Replacements in a nanobody modelled against CyaY

The target was the iron-sulfur cluster assembly protein CyaY from Burkholderiales.

Target sequence: MTDLEFLNLAELLLRHVEASCDRFNDETDADIDAQRAGGMVTLSFANGSQIVLNQQKPLHEMWLAAKSGGYHFKWQEGAWTDTKGQGEMLQILSREASAQSGLSLAF

Starting nanobody, numbered sequentially along the chain: EVQLVESGGGLVQAGESLRLSCAASGSSSNYYSMGWYRQPPGKQREGVAAIIFDEYPMYAESVKGRFAISKANAKNTVYLQMNSLRPEDTAVYYCKVVQAGRAYWGQGTQVTVSS

In silico complex, binder last:
């Protein structure tokens, strides 16, 4: 994977997360504030908790920090896969955002 | 659950073209990724091409410039146009879809390229 391929995939993921939060705010009472800063998105929930997604270009990894802990993902076989085998990035994000919002959210 | 049906495989001579198709049914809408893997005789399955979030195509280095992936969203169908085929492209080609943290695989279609 080249740096350019990584940055393109990372950008696609971050845009998808932002669009999903807009959709949740339109369709539910989630009221998630998504703030983008370059290669980082911070999700702020009504209860004051956060999820932070950021790219790690030197490693070609996406990182996710949630209330439950931190996760690192590599692009493997068509998906962002947790380096410790805990699952796919959007699945983990959906689980954590659902827990922190109290709603059933699917990114 | 997603069901995948591949078609378009066959026997061709080196330098010829084939077009594979994979129709997805069951769950609708956009997929995280949708694409093609292949298993050459006696080798491990390897990635060939995929479309990520219906927007970004990726290719294995060995097929760049020869293969083109596309998707017809109205039909939930992905196509792999395989040009300038070589004997080393001989493999069973599998469609793969990733959605909601799950991977779905087709049953495969045989592509054989003779010299």
């Amino acid at each position: 994977m080249t740096d350019l391929e990584f940055l393109n995939l990372a950008e696609l993921l971050l845009r998808h997360v932002e669009a999903s939060c807009d959709r949740f705010n339109d369709e539910t009472d989630a009221d998630i504030d998504a703030q983008r800063a370059g290669g980082m998105v911070t999700l702020s929930f009504a209860n004051g908790s956060q999820i932070v997604l950021n790219q790690q270009k030197p490693l070609h990894e996406m990182w996710l920090a949630a209330k439950s802990g931190g996760y690192h993902f590599k692009w493997q076989e068509g998906a962002w896969t947790d380096t410790k085998g805990q699952g796919e990035m959007l699945q983990i994000l959906s689980r954590e955002a659902s827990a922190q919002s109290g709603l059933s959210l699917a990114f | 659950e997603v069901q995948l049906v591949e078609s378009g495989g066959g026997l061709v001579q080196a330098g010829e073209s084939l077009r594979l198709s994979c129709a997805a049914s069951g769950s609708s809408s956009n997929y995280y990724s949708m694409g093609w893997y292949r298993q050459p005789p006696g080798k491990q399955r390897e990635g060939v091409a995929a479309i990520i979030f219906d927007e970004y195509p990726m290719y294995a280095e060995s097929v760049k410039g020869r293969f083109a992936i596309s998707k017809a969203n109205a039909k939930n169908t992905v196509y792999l146009q395989m040009n300038s085929l070589r004997p080393e492209d001989t493999a069973v080609y599998y469609c793969k879809v990733v959605q909601a943290g799950r991977a779905y695989w087709g049953q495969g279609t045989q592509v054989t390229v003779s010299s």

All structures and changes in binding described here were predicted, and none was measured.

The first candidate combined N30G and M34I in CDR1 with A100R in CDR3, where none of the original residues had steady contact with the target. Predicted affinity increased, and the candidate became the incumbent. G30 and I34 stayed clear of the target, and R100 only grazed its A106. The contacts did not explain the gain, and no single replacement could be credited.

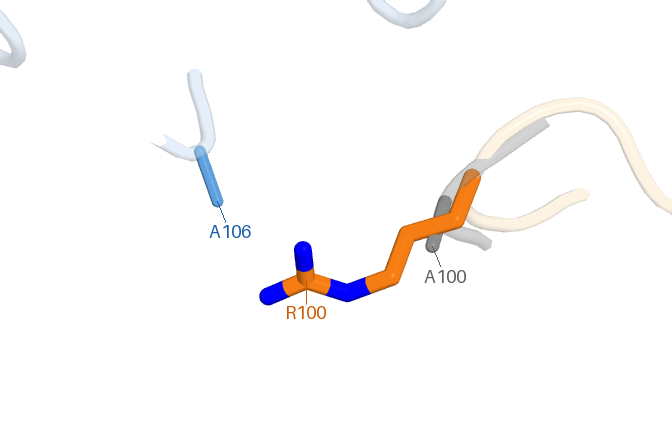
A100R near target A106, with the old side chain in gray, the new one in orange and target residues in blue. In every panel, a dashed line is a polar contact in that particular model; the description keeps to bonds found in a majority of the models.

The second candidate carried F53Y, E55Y and Y56I in CDR2, which faced a target helix. F53 had rested against target L12, L13, H16 and L90, while E55 had touched L12 and formed a salt bridge with R15. Y56 had covered target N8, L9 and L12 and hydrogen-bonded to N8. The candidate ranked far worse, and no reliable complex was obtained. Removing both the acid and the Y56 hydroxyl may have left the loop poorly anchored.

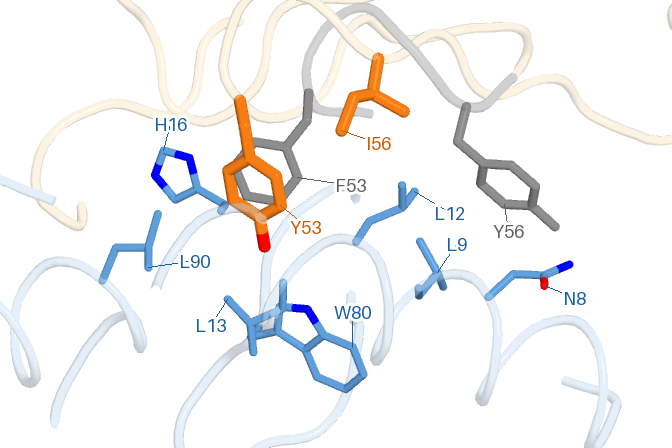
F53Y and Y56I with target N8, L9, L12, L13, H16 and L90.

Y32N and S33N were then made in CDR1. Y32 had lain against target W75, A79, E88 and L90, with hydrogen bonds to E88 and the W80 backbone. S33 had fitted against target G78 and bonded to its backbone. The calculation strongly disfavored the pair and could not place the nanobody with confidence. Asparagine probably offered too little nonpolar surface at 32, and may have been too bulky at 33.

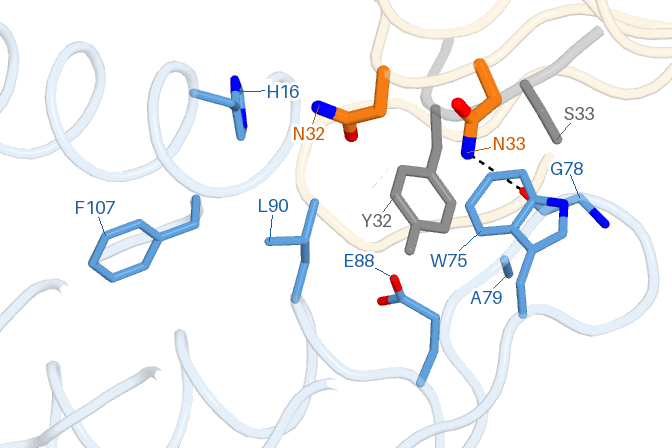
Y32N and S33N with target W75, G78, A79, E88 and L90.

F53V and Y56L exchanged the two CDR2 rings on the target's leucine-rich helix for smaller aliphatic groups. Predicted affinity decreased. V53 reached only target L12, and L56 kept the tyrosine's neighbors but could not hydrogen-bond to N8. Binder Y32 shifted toward target L13 and H16, losing A79 and its original hydrogen bonds while forming a different one to W80. The loss may have reflected this rearrangement as well as the missing rings.

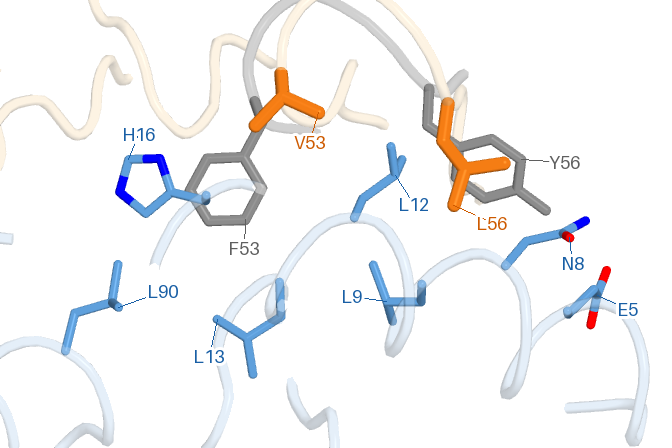
Y56L and F53V with target N8, L9, L12, L13, H16 and L90.

The next candidate paired F53V, again removing the ring from target L12, L13, H16 and L90, with R100G, at the arginine that grazed target A106. It ranked worse than the incumbent. G100 brushed target S94, A106 and F107, V53 touched only L12, and binder Y32 shifted as before. The recurrence suggested that valine left a space that drew Y32 from its usual position, although R100G could also have contributed.

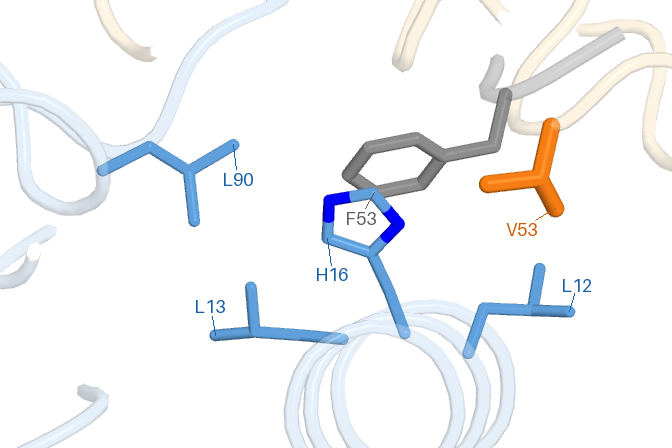
F53V with target L12, L13, H16 and L90.

Y32L replaced the tyrosine bonded to target W80 and E88, and was accompanied by G101D at a CDR3 glycine lightly touching target E88 and Q91. The calculation disfavored this candidate. L32 retained target A79 and E88 but lost W75, L90 and both hydrogen bonds, while D101 settled against Q91. Packing also lapsed between binder Y37 and target E77, and between binder M58 and target W75. Leucine probably filled the site less well, and the new acid may have been unwelcome near E88.

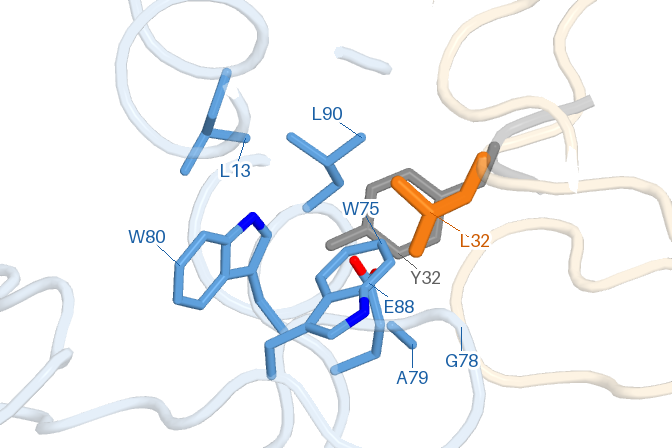
Y32L with target W75, A79, W80, E88 and L90.

Another candidate combined Y32L and S33N with I52T, at a CDR2 isoleucine that had contacted target L9 and W75. Predicted affinity fell sharply, and the binding geometry was uncertain. Y32 and I52 had both lain against the target's W75, so two smaller side chains may have left that ring poorly covered.

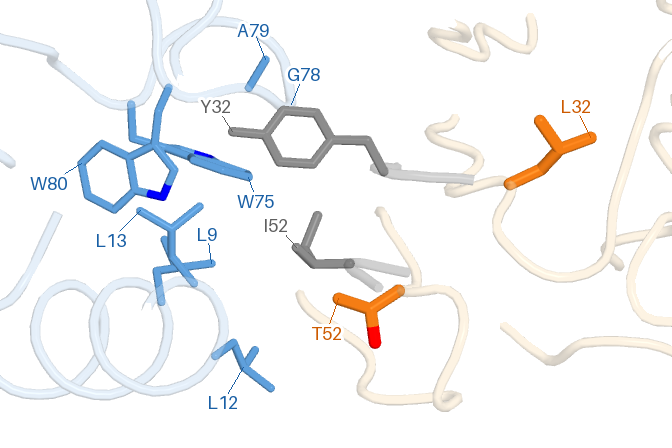
Y32L and I52T, laid onto the earlier design's pose, with target L9, L12, W75, A79 and W80.

Y32F, S33F and R100N removed the hydroxyls of the CDR1 pair bonded to target G78, W80 and E88, along with the arginine near target A106. This candidate ranked far worse and gave no dependable complex. A phenyl ring was plausibly too large for the place serine had occupied against G78, though its effect was not isolated.

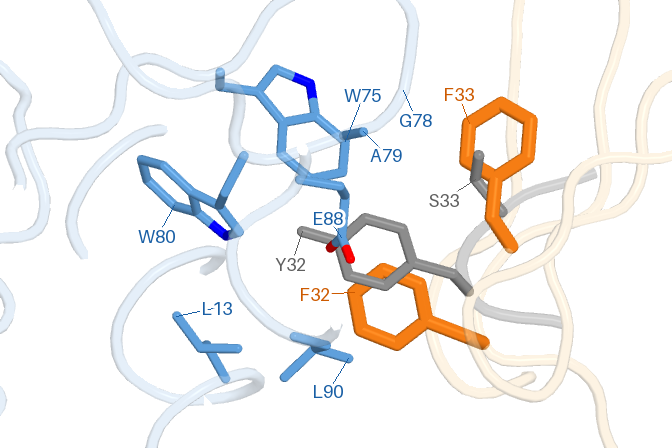
Y32F and S33F with target W75, G78, A79, W80, E88 and L90.

Y31F in CDR1 and A103S in CDR3 altered two residues without persistent target contacts. The calculation favored the pair, which was carried forward in the new incumbent. Neither F31 nor S103 acquired a steady contact, so any benefit was presumably indirect, perhaps through loop conformation.

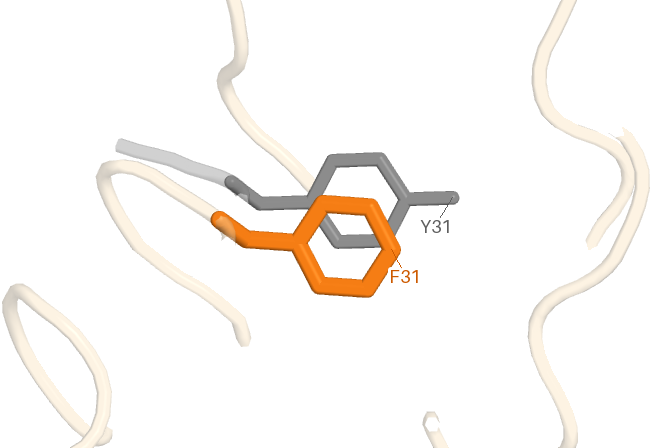
Y31F, with no target residue close enough to be drawn.

The following candidate made two conservative replacements, Y32F and S33T, in the pair that hydrogen-bonded to target G78, W80 and E88. Predicted affinity decreased greatly, with no trustworthy placement of the nanobody. The loss of the tyrosine hydroxyl and the added methyl group beside G78 may together have unsettled the loop.

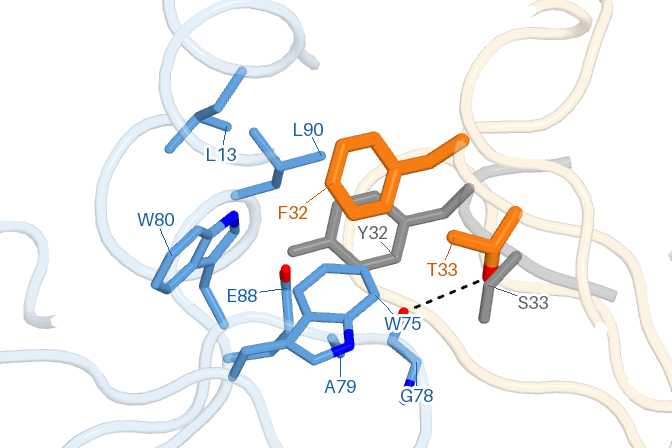
Y32F and S33T with target W75, G78, A79, W80, E88 and L90.

Y32F was next combined with Y56L, affecting the tyrosine bonded to target E88 and the one bonded to target N8. The result ranked far below the incumbent, and its modelled arrangement was unreliable. Both new side chains were purely nonpolar, which may have weakened the orientation of CDR1 and CDR2 at once.

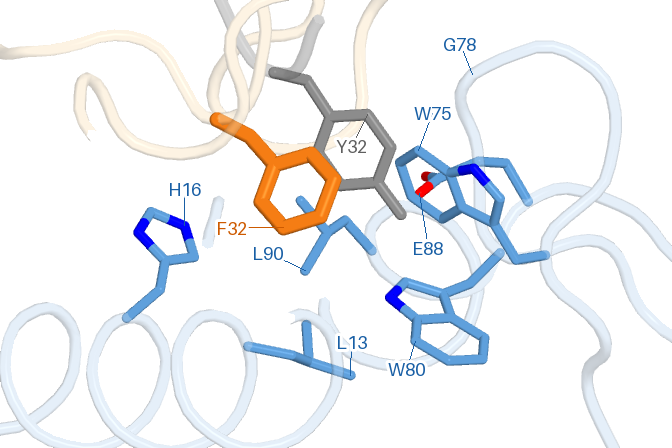
Y32F with target W75, W80, E88 and L90.

S33T, at the serine against target G78, was then paired with F53N, at the ring against target L12, L13, H16 and L90. The ranking was essentially unchanged, and the incumbent was retained. T33 preserved the serine's contacts, including the backbone hydrogen bond. N53 disengaged, but binder F31 moved onto target L12, H16 and L90, while binder Y32 lost A79 and both hydrogen bonds. F31 apparently compensated by covering much of the vacated surface, suggesting that this patch could accept a ring from either loop.

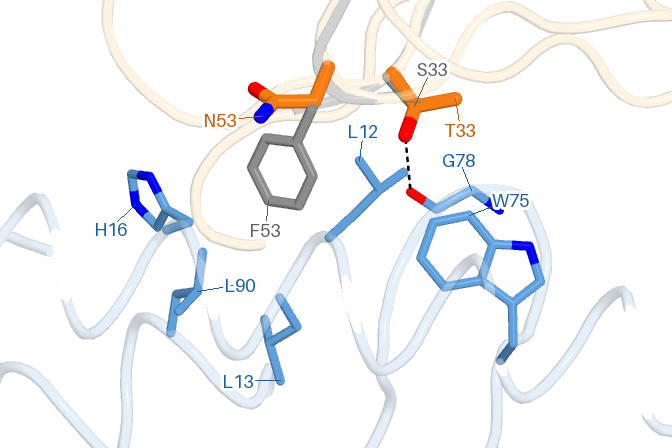
F53N and S33T with target L12, L13, H16, G78 and L90.

P57I in CDR2 and Q99L in CDR3 replaced residues that had no steady contact with the target. This candidate ranked better and became the incumbent. I57 and L99 also stayed off the target, but binder K96 and framework W105 gained packing against E77 in a target loop, while the salt bridge from binder K64 to target E5 disappeared. A closer fit around E77 may have accounted for the gain, which could not be assigned to either replacement.

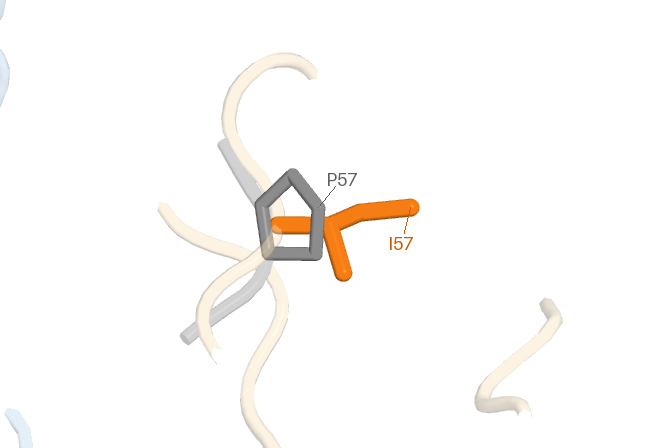
P57I, with no target residue near enough to be shown.

Y32F, S33T and Y56L were then combined, at the residues hydrogen-bonded to target W80 and E88, G78, and N8, respectively. Predicted affinity decreased. F32 contacted only target H16 and L90, T33 kept its bond to G78, and L56 preserved packing without the N8 bond. Binder R100 also approached the like-charged target R23. Lost hydrogen bonds and repulsion were plausible causes, but the contacts did not explain why the penalty was milder than for two earlier pairs of these replacements.

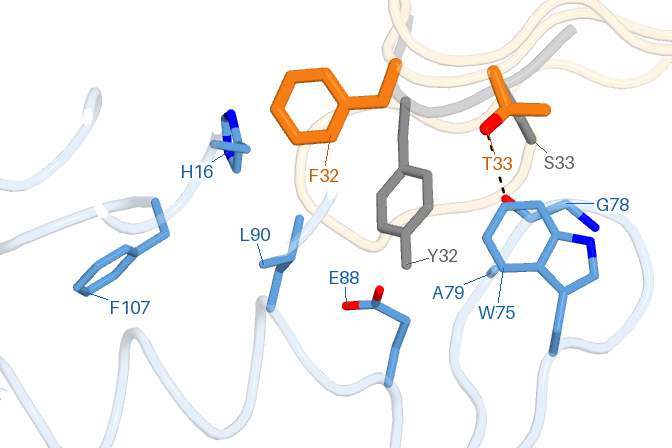
Y32F and S33T with target H16, W75, G78, A79, E88 and L90.

The next candidate joined Y32F, at the tyrosine bonded to target W80 and E88, with F53N, at the ring covering target L12, H16 and L90. The calculation showed no clear preference, so the incumbent stayed. N53 touched only target L12, while F32 spread across L13, H16, W75 and L90. Binder K96 gained a salt bridge to target E88, and binder R100 pressed against target R23 despite their like charges. Binder Y37 lost its bond to the target E77 backbone, and binder M58 and V98 left target E5 and A79. The relocated ring and new salt bridge may have offset these losses, so the Y32 hydroxyl did not appear indispensable.

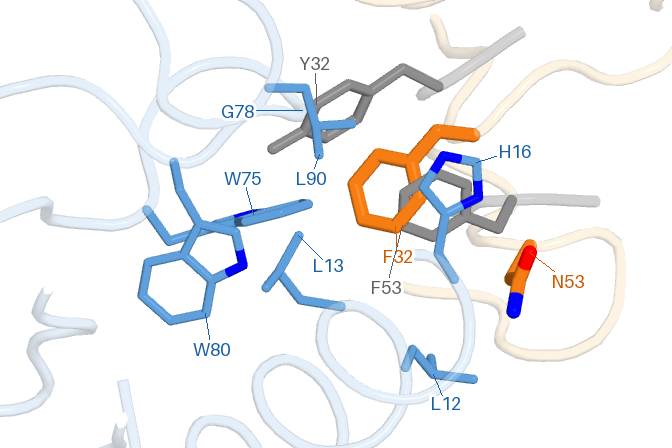
Y32F and F53N with target L12, L13, H16, W75, W80 and L90.

Y56N, M58L and G101R changed the tyrosine over target N8, L9 and L12, the methionine against target E5 and L9, and the glycine near target E88 and Q91. The set was heavily disfavored, and no convincing complex emerged. Asparagine probably covered the helix leucines poorly, and arginine may have crowded the site at 101.

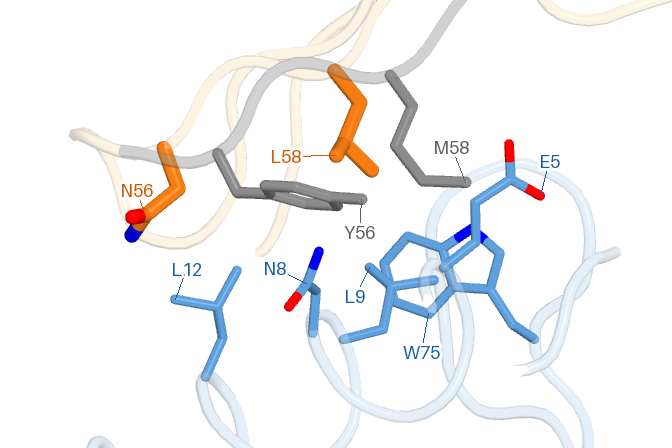
Y56N and M58L with target E5, N8, L9, L12 and W75.

M58L, at the CDR2 residue touching target E5 and L9, was also tested with G30N, which restored the original asparagine at a position out of contact. Predicted affinity held about level, and neither replacement was kept. N30 made no steady contact, and L58 retained only target E5. Binder Y56 lost its bond to target N8, while binder K64 regained its salt bridge to E5, possibly an even trade. This tolerance suggested that M58L was not the main cause of the preceding loss.

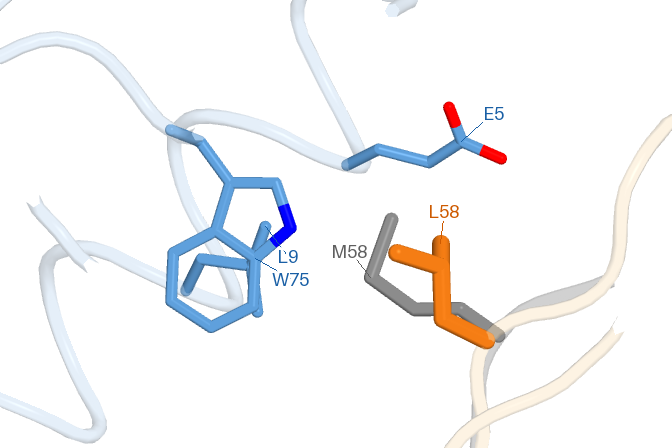
M58L with target E5, L9 and W75.

E55Y and Y56R replaced the acid paired with target R15 and the tyrosine lying on target N8, L9 and L12. The candidate ranked far worse and could not be positioned reliably. Trading a negative charge for a positive one near R15 probably created repulsion, and arginine was a poor chemical match for the leucines.

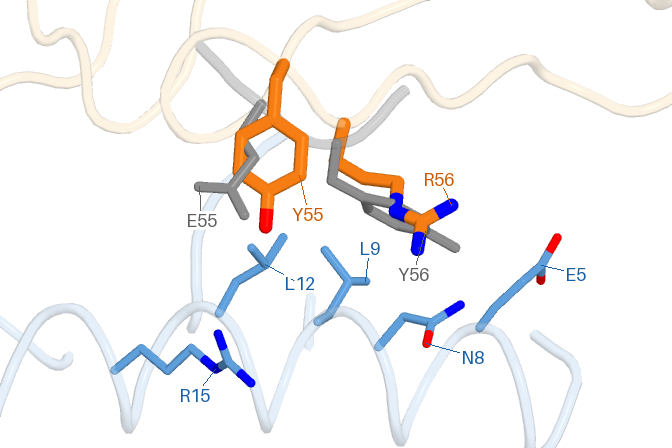
Y56R and E55Y with target N8, L9, L12 and R15.

The best design overall carried N30G, Y31F, M34I, P57I, Q99L, A100R and A103S. It ranked far better than the start, and its interface was predicted with confidence.

Final sequence: EVQLVESGGGLVQAGESLRLSCAASGSSSGFYSIGWYRQPPGKQREGVAAIIFDEYIMYAESVKGRFAISKANAKNTVYLQMNSLRPEDTAVYYCKVVLRGRSYWGQGTQVTVSS

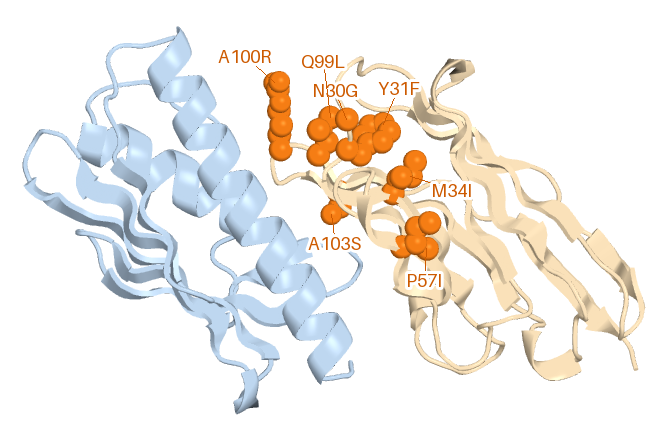
The whole final complex, with the target in pale blue, the binder in pale orange and side chains differing from the start as orange spheres.

The predictions favored keeping the original contact residues and varying their surroundings, since every retained replacement lay at a position without steady target contact. On the target's helical face, they favored nonpolar I52 against L9, L12 and W75, tyrosine at 56 to cover the leucines and bond to N8, and an acid at 55 opposite R15. Target L12, H16 and L90 suited an aromatic ring, normally binder F53. Asparagine at 53 was tolerated when a ring from 31 or 32 moved in, and position 58 accepted methionine or leucine.

On the target's strands and loops, the predictions favored tyrosine at 32, between W75, A79, E88 and L90, and a small hydroxyl-bearing residue at 33 against G78. Target E77 was held by binder Y37, K96 and W105 and a salt bridge from R45, while binder V98 covered target A79. Candidates with valine at 53, a nonaromatic residue at 32, asparagine or phenylalanine at 33, or replacements of E55 or Y56 were consistently disfavored. These are the choices the predictions suggest avoiding, although each was tested only in combination with others.